Substitutions in a nanobody directed at valyl-tRNA synthetase

The target was valyl-tRNA synthetase from Ectothiorhodospiraceae, possibly a single domain of it: MKMTREYGEGQNIITAYGGGGVQVNQVAHHESVVVLPDQLIPQWPVSRVDDLKLEALEPVLALSPEIVLLGTGPTLRWPPREVLYAIRAQGIGLEVMDTSAACRTYNIVMGEGRRVAAVLLIPG

The starting nanobody, numbered sequentially along its chain, was: QLQLVESGGGLVQAGGSMRLSCAASGSVRYYAMGWHRQAPGKQRELVAAIRYGTIKYDDSVKGRFTISRDNTKNTVYLQMNSLKVEDTAVYYCARSITFTSTKKYWGQGTQVTVSS

This is the structural model for those sequences.
Amino acid sequence: MKMTREYGEGQNIITAYGGGGVQVNQVAHHESVVVLPDQLIPQWPVSRVDDLKLEALEPVLALSPEIVLLGTGPTLRWPPREVLYAIRAQGIGLEVMDTSAACRTYNIVMGEGRRVAAVLLIPG
Amino acid sequence: QLQLVESGGGLVQAGGSMRLSCAASGSVRYYAMGWHRQAPGKQRELVAAIRYGTIKYDDSVKGRFTISRDNTKNTVYLQMNSLKVEDTAVYYCARSITFTSTKKYWGQGTQVTVSS
Repeated sequence: MKMTREYGEGQNIITAYGGGGVQVNQVAHHESVVVLPDQLIPQWPVSRVDDLKLEALEPVLALSPEIVLLGTGPTLRWPPREVLYAIRAQGIGLEVMDTSAACRTYNIVMGEGRRVAAVLLIPG
Repeated sequence: QLQLVESGGGLVQAGGSMRLSCAASGSVRYYAMGWHRQAPGKQRELVAAIRYGTIKYDDSVKGRFTISRDNTKNTVYLQMNSLKVEDTAVYYCARSITFTSTKKYWGQGTQVTVSS
């Protein structure tokens, strides 16, 4: 059975945001997490966007996302310019928003069948 | 292509110490790095792993082995103390995204032989 186009079948869905965390497929994450349709990177070690370095994103970019949604915590904060430019120079879409918006946008983009990575910062 | 090269293996007397190194051609800082071993006729088993601030050890090596890394040299170490004959194996370095990721990149291995 091919599983390439059915919504929710074997895919990660963000089911809640709040209470200091993000819920992915009914599993709560209280530390930063990266969500892709078919992979999860829990306990991701950056909690504040100001501390984000390109090297920390290397494992995410190695999964070849078409678009990265950067959820910057409770409010929108821009990452360092070095990070912005490096991702865009690789031809990868990058959208920066607060984490709540990133959660909602992830589900929409994933449901459209695109390979999206939601990098969700959860400040400690 | 990522390459992992183990070194430091060899022959050592029981009770002795040995330090293994794994030089990576790419970053180790934000990955899960692990040492596995395979004794003759046995399956490859995890010995120690490190991901960011978290370290895991197999129960058989706790207190005797220490995993560490140098992120600037992209190198992972395994310090092995109080070696036992049952530690004899080929030791492999591995890189993966998380501790539980099924896709791993492996080195060629280095032989550790502990004689009585």

All structures and outcomes were computed rather than measured, so every effect on binding is a prediction.

The first mutant carried R51E in the binder's CDR2, where Arg51 hydrogen-bonded to the backbone of target Pro42. In this binder, R51E was predicted to reduce binding, and the starting design remained the running best. The mutant could not be placed reliably on the target. Glutamate cannot donate a hydrogen bond to a backbone carbonyl, which may explain the loss.

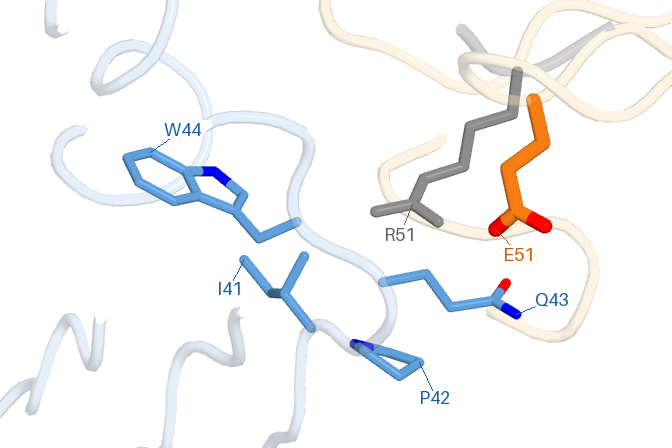
R51E overlaid on the earlier pose, with the old side chain in gray, the new one in orange, and target Ile41, Pro42, Gln43 and Trp44 in blue. Each close-up shows one of several predicted models, with close polar atoms joined by dashes; a bond that most other predictions lack is treated as absent in the text.

Y52W altered the neighboring CDR2 residue, Tyr52, which rested against Pro45 in a target loop. The substitution rendered the modeled binder stickier toward the target, and this mutant became the running best. Trp52 lay against the same proline. Aromatic faces pair well with proline rings, and the indole may have fitted this one better, although it reached no new partner.

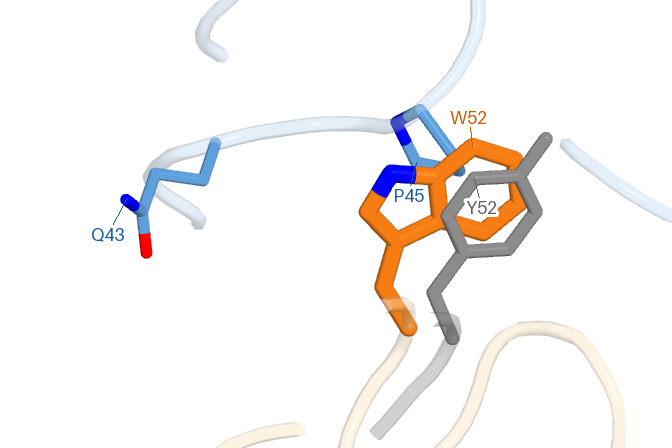
Y52W with target Gln43 and Pro45.

Y30F removed the hydroxyl from Tyr30 in CDR1, whose side chain touched target Pro45 and the helical residues Glu55, Ala56 and Pro59. In sum, the prediction was a setback, and tyrosine was retained. Phe30 touched the same residues, so the contacts did not explain the difference. The hydroxyl may have suited the partly polar surroundings of the ring.

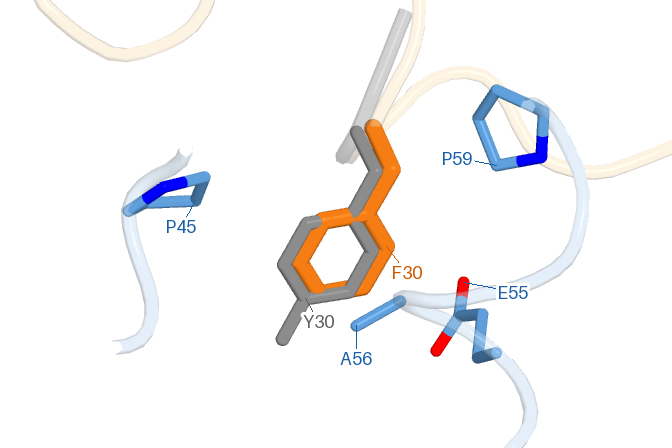
Y30F with target Pro45, Glu55, Ala56 and Pro59.

R51K exchanged one positive side chain for another at the binder position that bonded to the backbone of target Pro42. The computed hold on the target was far looser, and the substitution was dropped. No dependable binding geometry emerged. Charge alone was apparently insufficient, perhaps because lysine lacks the reach and the flat array of hydrogen-bond donors found in arginine.

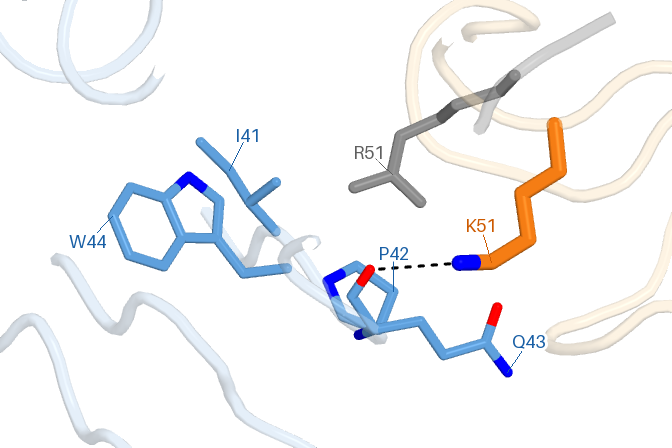
R51K with target Ile41, Pro42, Gln43 and Trp44.

Y31N put a small amide in place of Tyr31 in CDR1. This tyrosine had hydrogen-bonded to target Glu58 in the starting design, and it lay against Glu58 and Pro59 in the running best. The mutant was flagged for a large predicted loss of affinity and set aside. Its position on the target was uncertain, but asparagine was probably too small to cover the helix as the ring had.

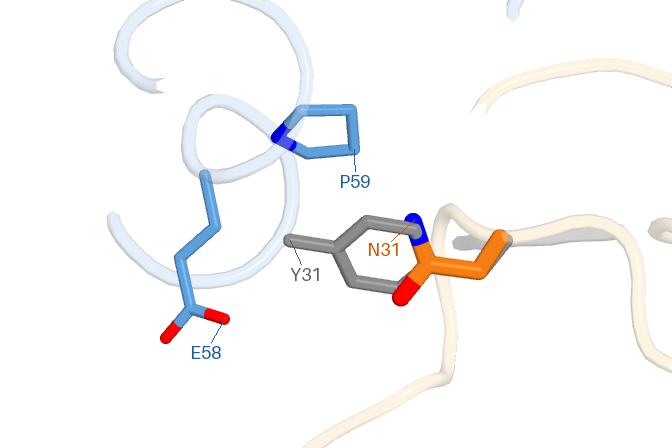
Y31N overlaid on the earlier pose, beside target Glu58 and Pro59.

Y30N made the same exchange at binder Tyr30, which spanned target Pro45, Glu55, Ala56 and Pro59. The substitution was predicted to reduce binding sharply, and the running best stood. Modeling gave no trustworthy arrangement of the complex. The penalty exceeded that for phenylalanine, suggesting that the ring supplied much of this residue's value by covering the nonpolar proline and alanine surfaces.

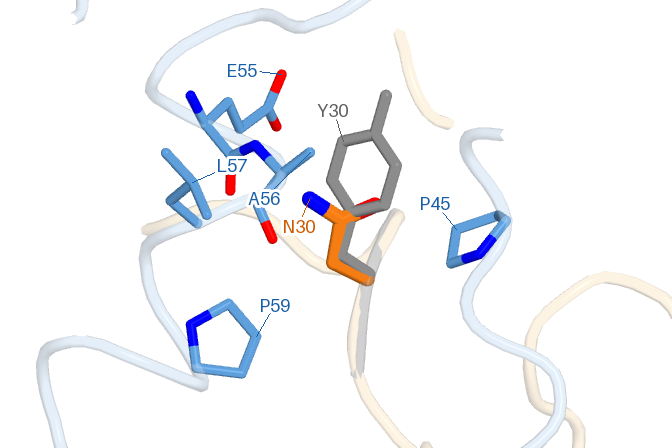
Y30N overlaid on the earlier pose, beside target Pro45, Glu55, Ala56, Leu57 and Pro59.

Y31E introduced an acid where binder Tyr31 met target Glu58 and Pro59. It left the modeled binder far less sticky toward the target and was not kept. The new contacts could not be assigned with confidence. Loss of the ring was a likely cause, possibly compounded by repulsion between the new carboxylate and target Glu58.

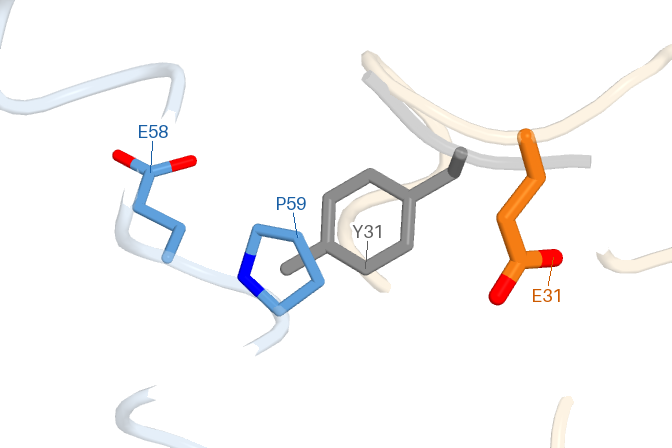
Y31E with target Glu58 and Pro59.

Y30K placed a flexible, positive side chain where binder Tyr30 touched target Pro45, Glu55, Ala56 and Pro59. The computed result amounted to a major setback, and Tyr30 stayed. The mutant had no well-defined placement. Although lysine might in principle pair with target Glu55, its slender chain and charged tip were probably a poor replacement for a ring lying against prolines.

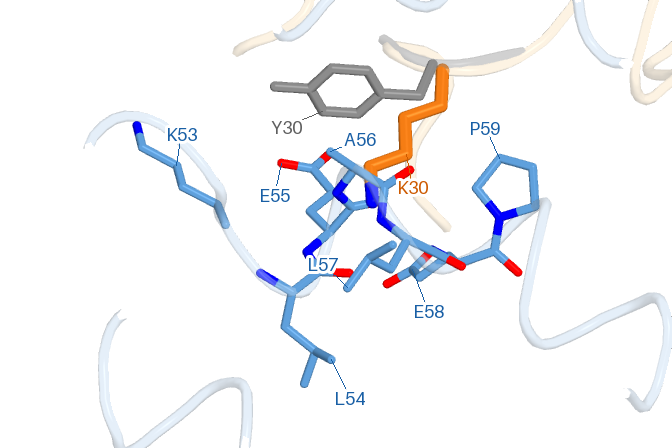
Y30K overlaid on the earlier pose, beside the target stretch from Lys53 to Pro59.

Y31R brought a positive charge to the site where binder Tyr31 leaned on target Glu58 and Pro59. The predicted grip on the target was much looser, and the running best was unchanged. There was no reliable model in which to look for a salt bridge to Glu58. Neutral, negative and positive replacements had all fared badly, which pointed to the missing tyrosine ring as the common cause.

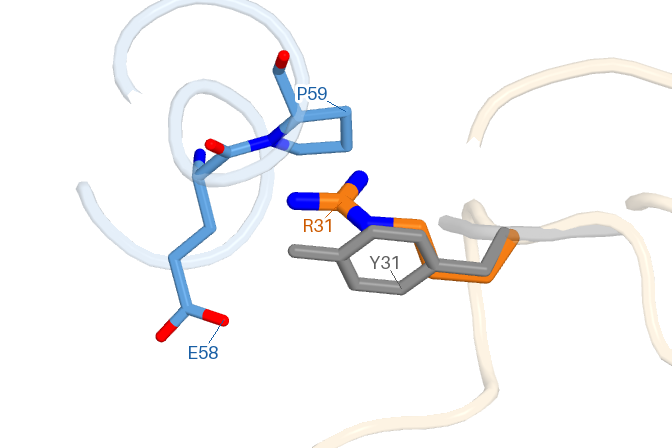
Y31R overlaid on the earlier pose, beside target Glu58 and Pro59.

G53R added a long, basic side chain at Gly53 in CDR2, a residue with no persistent contact with the target. The prediction flagged a gain in affinity, and G53R joined Y52W in the running best. Arg53 made no consistent contact in this mutant either, so direct interactions did not account for the gain. General attraction to the acidic target surface, or a less flexible loop once glycine was gone, may have contributed.

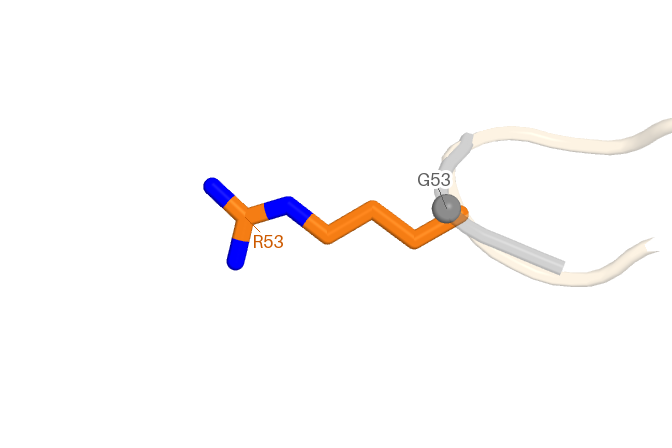
G53R, with no target residue near enough to be drawn.

W52V replaced the binder's indole on target Pro45 with a small, branched side chain. In this binder, the substitution was not predicted to alter binding appreciably, and the running best kept Trp52. Val52 still touched Pro45, while binder Ser27 gained a packing contact with target Glu55. A large ring thus seemed dispensable here. Tryptophan and valine may both have offered a suitable nonpolar surface, although the added contact could have masked a small cost.

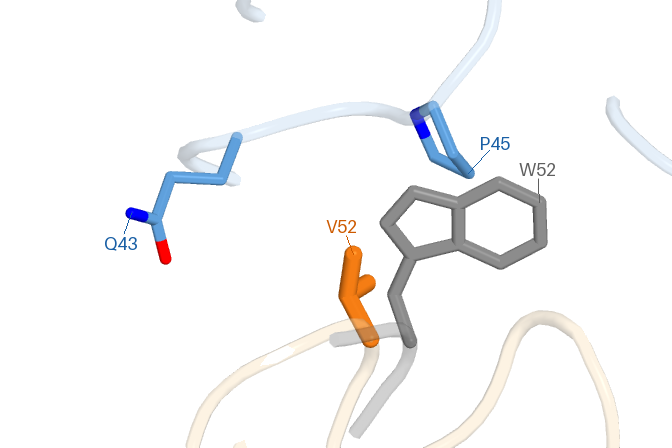
W52V with target Gln43 and Pro45.

R51F set an aromatic ring in place of binder Arg51, the hydrogen-bond partner of the target's Pro42 backbone. It made the binder far less sticky in the prediction and was discarded. No convincing bound orientation was found. Phenylalanine is flat and bulky but has no side-chain donor, so those features alone apparently could not stand in for arginine.

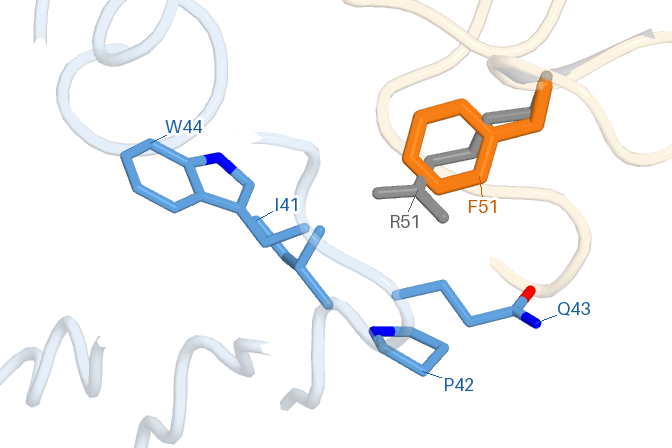
R51F overlaid on the earlier pose, beside target Ile41, Pro42, Gln43 and Trp44.

Y30K was then made in the binder that carried Arg53, again replacing the ring that touched target Pro45, Glu55, Ala56 and Pro59. The overall prediction was a severe setback, and the substitution was not carried forward. As before, the complex could not be modeled with confidence. The change in CDR2 had evidently not relieved the dependence on a ring at binder position 30.

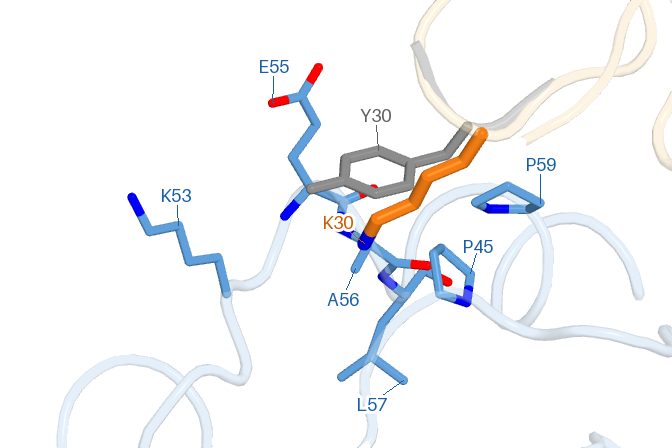
Y30K overlaid on the earlier pose, beside target Pro45, Lys53, Glu55, Ala56, Leu57 and Pro59.

I97P altered CDR3, where Ile97 sat on a nonpolar patch formed by target Ile41, in a strand, and the helical Pro59 and Leu63. The computed hold was tighter, and the mutant became the running best. Pro97 kept the contacts with Pro59 and Leu63, gave up Ile41 and reached target Ala62. Elsewhere, binder Arg51 now lay against target Ile41, binder Thr98 hydrogen-bonded to target Gln39, and binder Ser27 packed against target Glu55. Proline restricts the backbone while remaining nonpolar, and it may have held CDR3 in a shape that let all three loops sit more snugly.

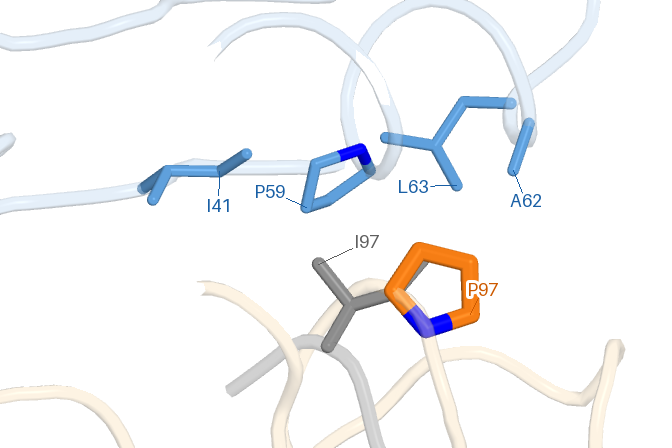
I97P with target Ile41, Pro59, Ala62 and Leu63.

S27D placed a carboxylate at Ser27 in CDR1, which both touched and hydrogen-bonded to target Glu55. The mutant was flagged for a steep fall in predicted affinity, and serine was retained. Its binding geometry remained unresolved. The aspartate side chain probably could not replace the hydroxyl as a donor, and it would also have brought like charges together.

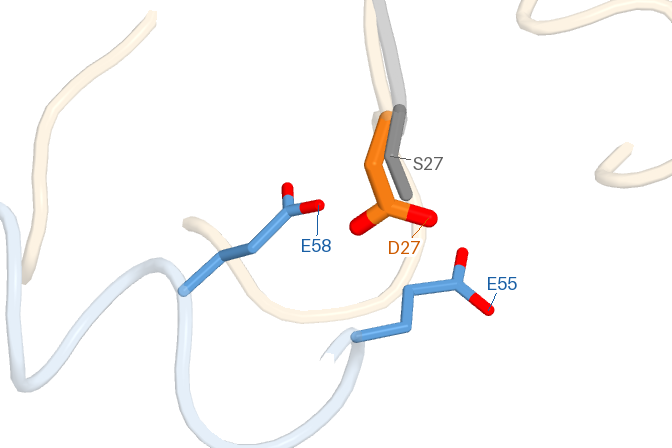
S27D overlaid on the earlier pose, beside target Glu55 and Glu58.

R51S shortened binder Arg51, which by then rested on target Ile41 as well as bonding to the Pro42 backbone. In this binder, R51S was predicted to reduce binding greatly, and arginine stayed. No secure placement was obtained. Serine can donate a hydrogen bond, but it was presumably too short to reach that backbone or to cover Ile41.

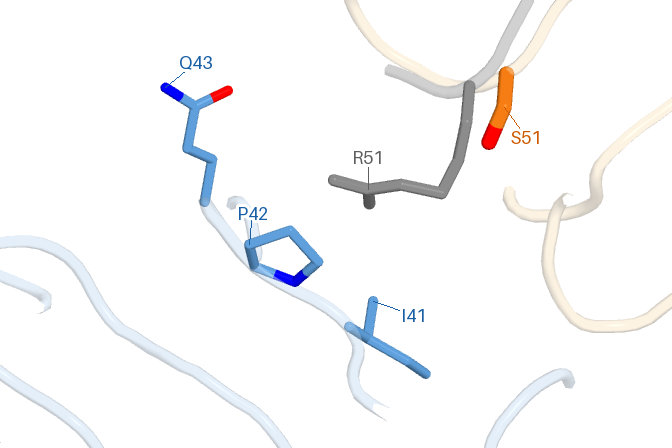
R51S with target Ile41, Pro42 and Gln43.

The best design overall was Y52W/G53R/I97P, with the sequence: QLQLVESGGGLVQAGGSMRLSCAASGSVRYYAMGWHRQAPGKQRELVAAIRWRTIKYDDSVKGRFTISRDNTKNTVYLQMNSLKVEDTAVYYCARSPTFTSTKKYWGQGTQVTVSS

It was predicted to bind far better than the starting design, and its interface was modeled with confidence. In this complex, binder Arg53 formed a salt bridge with target Glu31, a contact not evident when G53R was introduced. Binder Thr54, Thr100 and Lys103 hydrogen-bonded to target Gln43, Gln39 and Ser64, respectively, although these bonds could not be credited to any single substitution. Binder Arg29 kept its original salt bridge with target Glu55.

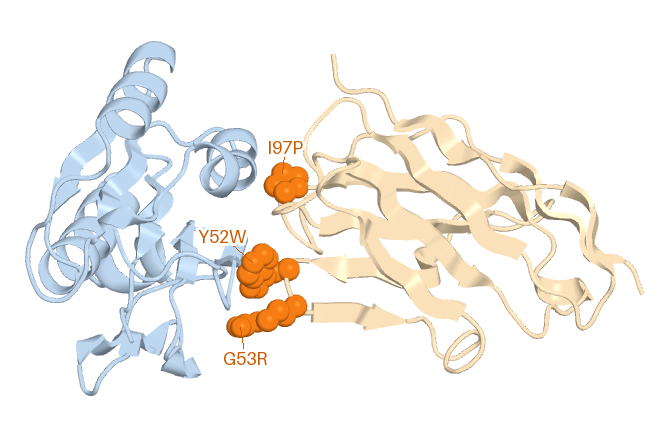
The whole final complex, with the target in pale blue, the binder in pale orange and the Y52W/G53R/I97P side chains as orange spheres.

The predictions favored a binder that covered the target's prolines with rings or other nonpolar groups and met its acidic residues with hydrogen-bond donors or positive charges. Binder Tyr30, Tyr31 and Arg51 appeared to carry the interface: the tyrosines covered target Pro45 and the helix around Pro59, while arginine supplied a long-reaching donor for the Pro42 backbone. Target Glu55 was well served by binder Ser27 alongside Arg29, though the latter was never varied. Elsewhere in the binder, the models preferred tryptophan or valine at position 52, arginine over glycine at 53, and proline over isoleucine at 97. They disfavored an acid at position 27, polar or charged side chains without a ring at 30 and 31, and even the conservative exchanges of Tyr30 for phenylalanine and Arg51 for lysine.